Side-chain changes in a minibinder against a bacterial UspA domain protein

The target was a bacterial UspA domain-containing protein.

Target sequence: MFPCSEGGRTMYKKILFCTCLTEYCEHVFQFSLNMARENGARLWIYHGLGRLNMAQDETEEEIRKAEARVIDAYVDTMKGEGFDNYSINVSDGDVVSEIVKLARNADVDLIIMGTGTTVPMQAGEDVRVGPLGSVTMDTLLWSPCPVLVIPPALVPGLTRR

Starting binder sequence: MAVLILRRKINGKWGMVLFLFPPSMSKKKVKKIAEKIIKFAEEDEKKGKVDLKKAKLLFPKLN

Predicted structure:
Amino acid sequence: MFPCSEGGRTMYKKILFCTCLTEYCEHVFQFSLNMARENGARLWIYHGLGRLNMAQDETEEEIRKAEARVIDAYVDTMKGEGFDNYSINVSDGDVVSEIVKLARNADVDLIIMGTGTTVPMQAGEDVRVGPLGSVTMDTLLWSPCPVLVIPPALVPGLTRR
Amino acid sequence: MAVLILRRKINGKWGMVLFLFPPSMSKKKVKKIAEKIIKFAEEDEKKGKVDLKKAKLLFPKLN
């Protein structure tokens, strides 16, 4: 029996982290997990395989293999930190469509994603938003909620020098 | 589209995180959500993890 969480109101209760299963996304995962814990939120972890031009049984096998990779990447960390309020979702199909459908079906409050490129932040008055990956930009266009982007510059080891 | 920019300490380093708001979201709703994000972050500011004086909500043109 879990204690009832009656701590004050939190901003986010349902967070969707979209992962590409790279070292960059591993750091975005760490941010997402910390945010979910700080807010007492449920964390959905999504990985999309894209459109697969193969038979249904082969598609189901690829999904199972990808689910295992997502589990290997993140579940031990969450269990080691005592966090069990999560869901794993892996699918084929158009990645943007699948992300938006999941966010709507689960009534997600926040989507967390990385970028495909470095976001340059310059001193001064201008806000510079560098090129975002196509999935990130397209997800934003159709998203039912805000999209939080974690720039690669904040991830150790990704930037030479 | 609208962007809320927060300067935040992550892994001991100061950087910026971006809250991007869908273009379909009304300006009124964006401002309401951004105010909630900032208010929630006040606790982190007390801990030295966020610099709210540098927070900016912008409505840049996409083209």

All structures and outcomes here were computed, so better and worse refer to predicted interfaces and never to measured affinities.

The first variant carried the binder mutations F19→L + F21→N, and predicted affinity fell. Both phenylalanines belonged to the binder's second strand, F19 lying against target L110 and L148, and F21 against target P146. Smaller or polar side chains probably covered this nonpolar surface less well, although the variant could not be docked reliably. The starting design remained the template, the best design so far and the parent of each new variant.

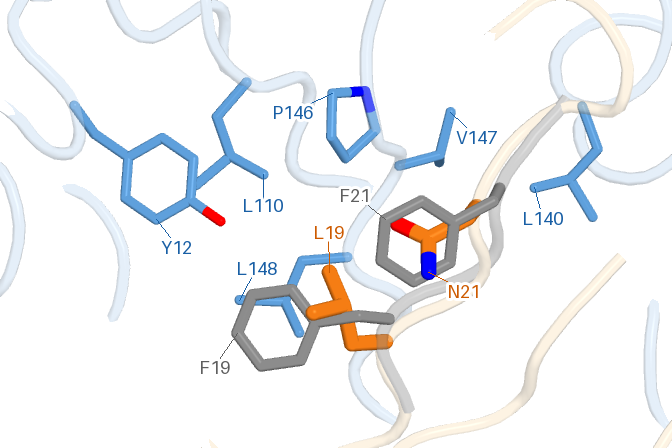
F19→L + F21→N near target L110, P146 and L148, with old side chains gray, new ones orange and target residues blue. These views use one predicted model apiece and draw its polar contacts as dashes; the discussion ignores those that don't recur across predictions.

With P22→F + K36→I, computed binding went down. P22, in the loop after that strand, had rested on target S143 and C145, while K36 reached target M11 from the binder's helix. Phenylalanine is bulkier than proline and lacks its backbone constraint, which may have unsettled the loop, but the model was too uncertain to show new contacts.

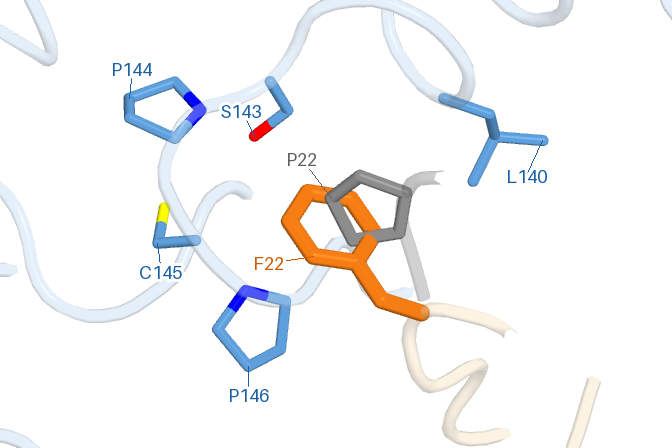
P22→F beside target S143 and C145.

The predicted effect of F19→Y + P22→L was negative, again without a dependable binding mode. Tyrosine kept the aromatic ring but added a hydroxyl, potentially costly to bury against target L110 and L148. Loss of the proline could equally have been responsible.

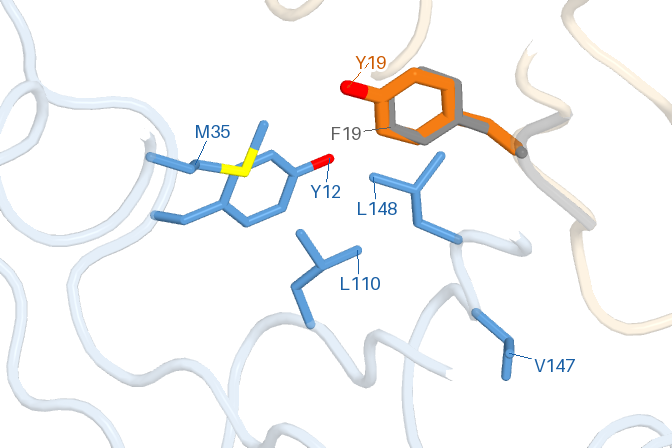
F19→Y with target Y12, L110 and L148.

F19→A + L20→V was predicted to diminish binding. Binder L20 had formed a backbone hydrogen bond with target V147 and laid its side chain on target L140 and V149. The variant's position on the target was unresolved, but shortening two adjacent side chains plausibly removed packing that supported the strand pairing.

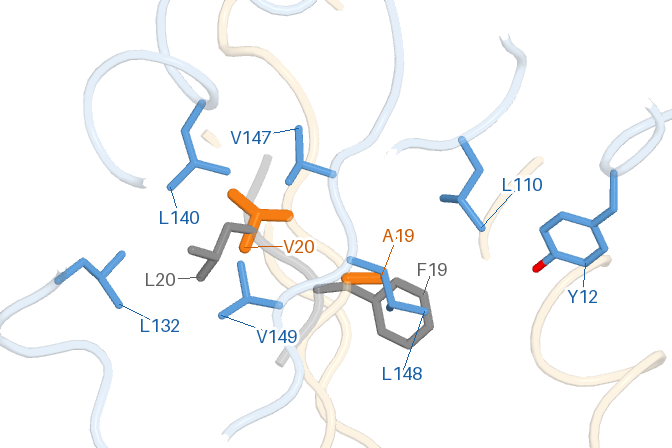
F19→A + L20→V among target L110, L140, L148 and V149.

Predicted affinity also fell with M16→L + P22→L. M16, on the second strand, had touched target M121. Both replacements were hydrophobic, yet no reliable complex emerged, suggesting that methionine's reach or proline's rigidity mattered beyond nonpolar character.

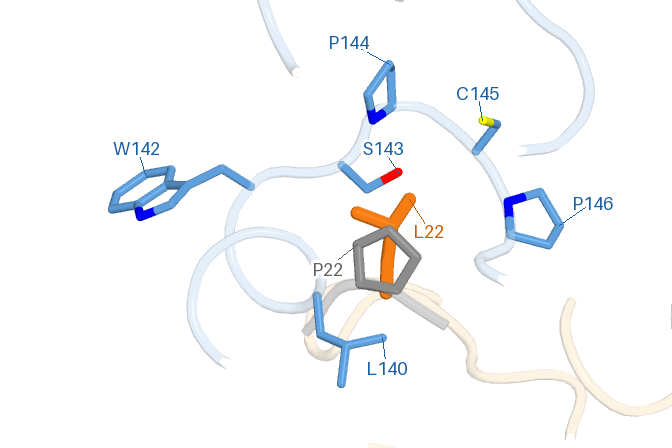
P22→L next to target S143, P144 and C145.

For F19→L + P22→Q, computed binding dropped and the docking stayed uncertain. The ring on target L110 and L148 was gone, and a flexible polar residue replaced the proline at target S143 and C145. Either change could account for the result.

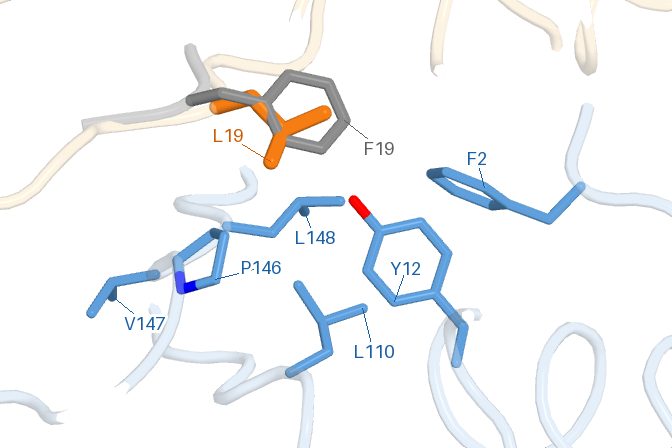
F19→L facing target L110 and L148.

I10→V raised predicted affinity and became the template. On the binder's first strand, valine touched target F31 and L154 just as isoleucine had. The new contacts lay elsewhere: binder N11 and K13 hydrogen-bonded to the backbone of target H27 and A153, respectively, and binder K49 formed a salt bridge with target E38. Removing one carbon may have let the binder settle into these interactions.

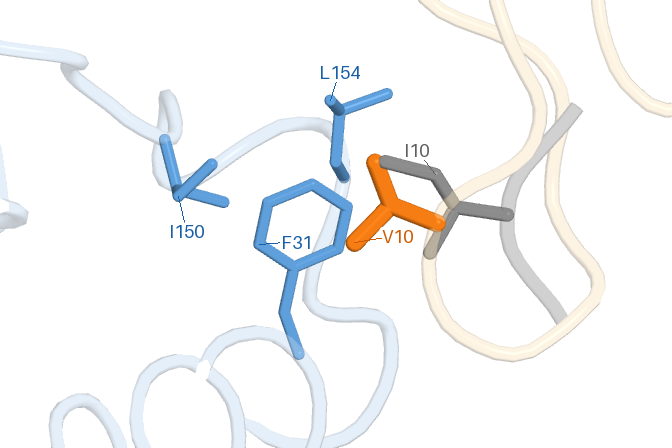
I10→V with target F31, I150 and L154.

K36→R left computed binding essentially unchanged and was not kept. Both side chains are long and positively charged, and both lay against target M11, so arginine apparently offered nothing new.

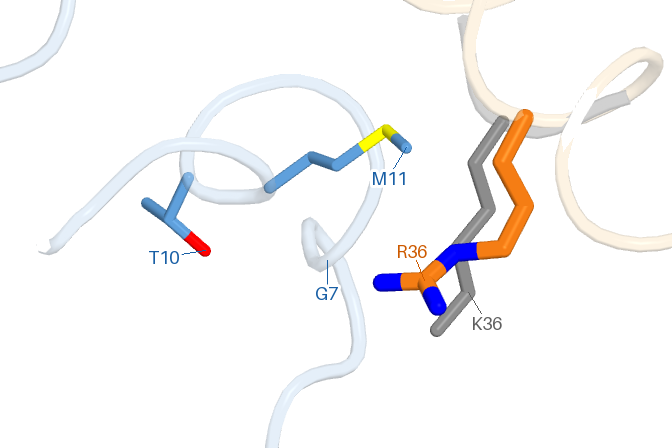
K36→R beside target T10 and M11.

The predicted effect of K13→Q + L18→V, both on the second strand, was negative. Glutamine preserved lysine's hydrogen bond to the backbone of target A153 and its contact with target L154, and valine preserved the backbone hydrogen bond to target V149. The contacts therefore did not explain the decline.

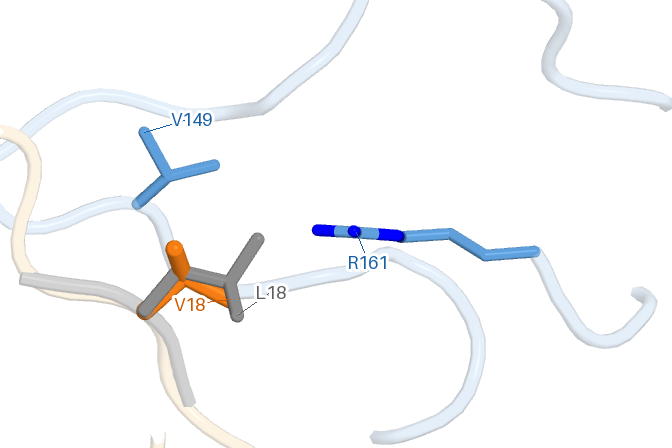
L18→V near target V149 and R161.

With M1→V + P22→L, predicted affinity fell sharply, and the binder could no longer be placed with confidence. Its terminal M1 had lain on target L140, which the shorter valine might not reach. Every variant lacking P22 had now fared worse, though always with a second mutation present.

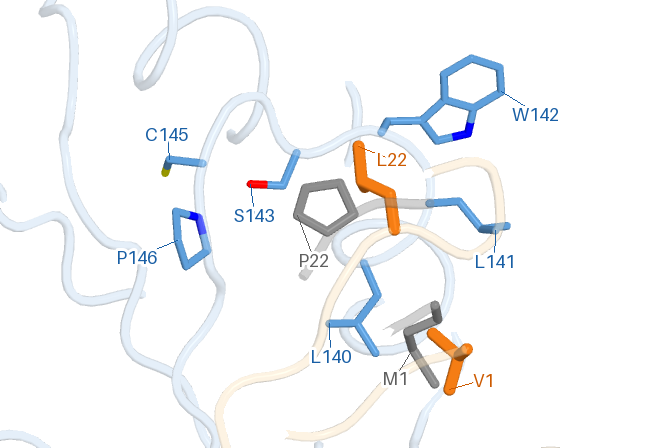
M1→V + P22→L near target L140, S143 and C145.

M25→E + D44→E was predicted to weaken binding. Binder M25, in a loop, had grazed target P144 and C145, whereas glutamate found no lasting partner. On the helix, E44 sat near target E38 as D44 had. The variant thus gave up a small nonpolar contact without relieving a likely repulsion between negative charges.

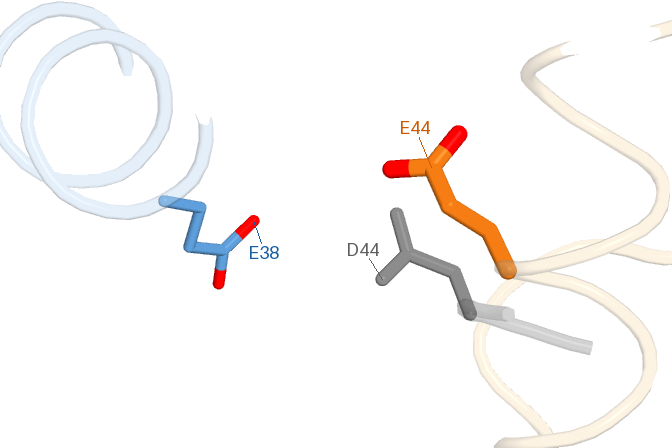
D44→E near target E38.

Computed binding went down with V10→L + P23→I. Isoleucine retained the loop proline's contact with target L141, while L10 kept target F31 but lost L154. Binder L20 gained target L132, but binder M1 left target L140, and binder N11 lost its hydrogen bond to the backbone of target H27. These scattered changes suggested a small, unfavorable resettling of the interface.

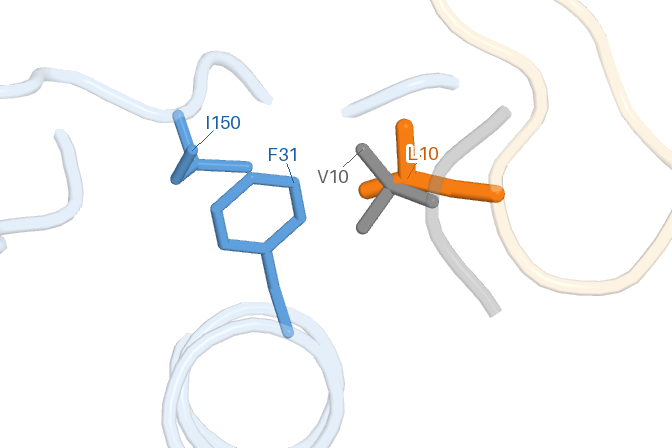
V10→L near target F31 and I150, with the old binder superimposed on the new pose.

K13→F + F19→L had a strongly negative predicted effect and gave no trustworthy complex. K13 had contacted target A153 and L154, and a phenylalanine side chain cannot donate a hydrogen bond. Leucine once more replaced the ring on target L110 and L148. Both losses may have contributed.

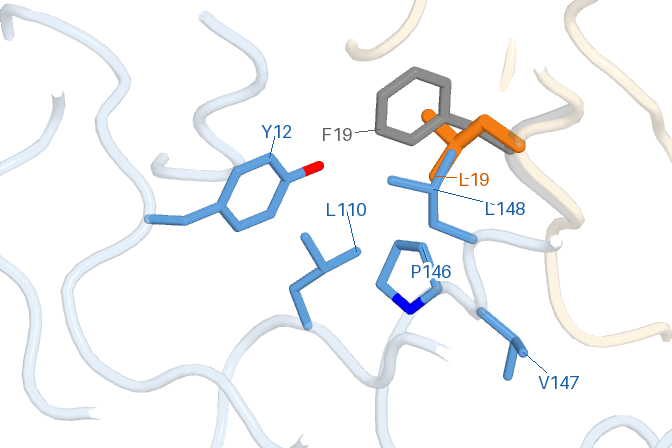
F19→L with target L110, P146 and L148.

With V17→I + F40→N, predicted affinity rose sharply, and this variant became the template. On the second strand, isoleucine kept valine's contact with target L148 and extended to I150, presumably filling more of that hydrophobic surface. On the helix, F40 had touched target R9, M11 and Y12, and asparagine retained the latter two. A small amide may suit this partly polar edge better than a ring, but neither mutation was tested alone.

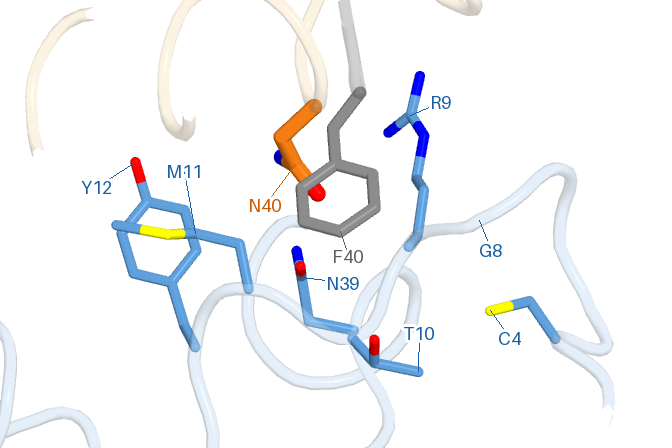
F40→N among target R9, M11, Y12 and N39.

M25→Y + K36→R was predicted to boost binding, and both mutations passed into the template. Where methionine had only brushed target P144, tyrosine hydrogen-bonded to its backbone and packed against target P146, a pairing that suits an aromatic ring with a polar tip. R36 simply kept the contact with target M11. Because K36→R alone had been neutral in an earlier template, tyrosine was the likelier source of the gain.

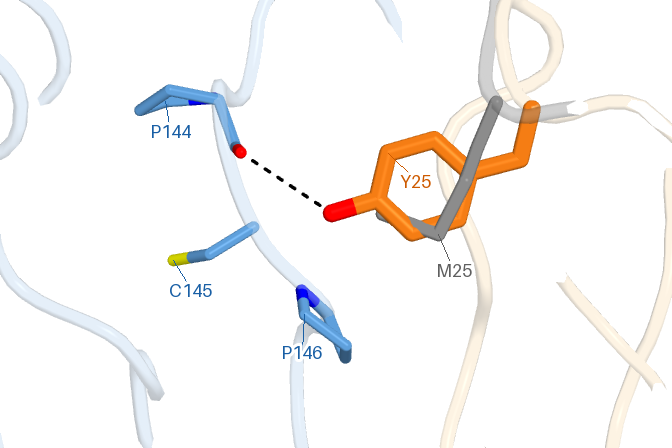
M25→Y alongside target P144, C145 and P146.

Computed binding fell steeply with V10→A + L18→A. A18 kept the backbone hydrogen bond to target V149 but lost leucine's packing on target P151. V10 had lightly touched target F31 and I150, whereas alanine only skimmed L154. The binder shifted, separating its I5 from target V127 and its N11 from the backbone of target H27. The larger side chains had probably helped hold the strands in place.

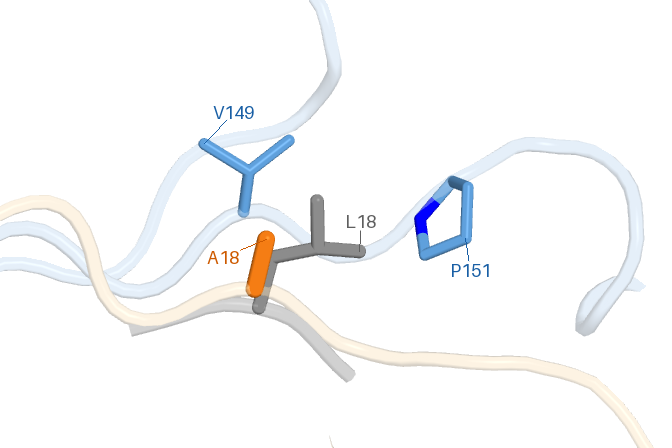
L18→A near target V149 and P151.

The best design overall carried I10→V + V17→I + M25→Y + K36→R + F40→N. Its interface was modelled with confidence, and its predicted binding was far better than that of the starting design.

Final binder sequence: MAVLILRRKVNGKWGMILFLFPPSYSKKKVKKIAERIIKNAEEDEKKGKVDLKKAKLLFPKLN

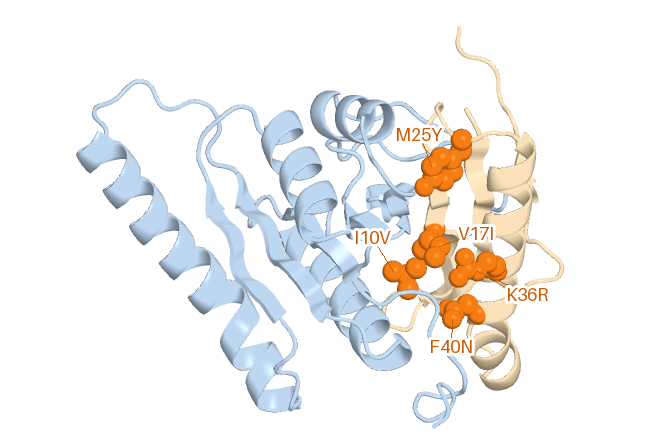
The final complex, with the target pale blue, the binder pale orange and the side chains that differ from the start as orange spheres.

The predictions favor a binder strand that pairs with target V147 and V149 through the backbone of binder residues 20 and 18, supported by substantial hydrophobic side chains. In the best design, I17 covered target F31, L148 and I150; L18 met target P151; F19 covered target L110 and L148; L20 met target L140 and V149; and F21 lay on target P146. In the following binder loop, they favor prolines at 22 and 23 and, at 25, an aromatic hydrogen-bond donor for target P144 and P146.

Around this core, the predictions favor valine at binder position 10, a small polar residue at 40, where asparagine hydrogen-bonded to target N39 in the final model, and a long side chain, lysine or arginine, at 36 against target M11. They disfavor shrinking the strand's hydrophobic residues, replacing F19 or P22, and putting an acid at 25. Most of these preferences came from paired mutations, so they are firmer for the combinations than for any single position.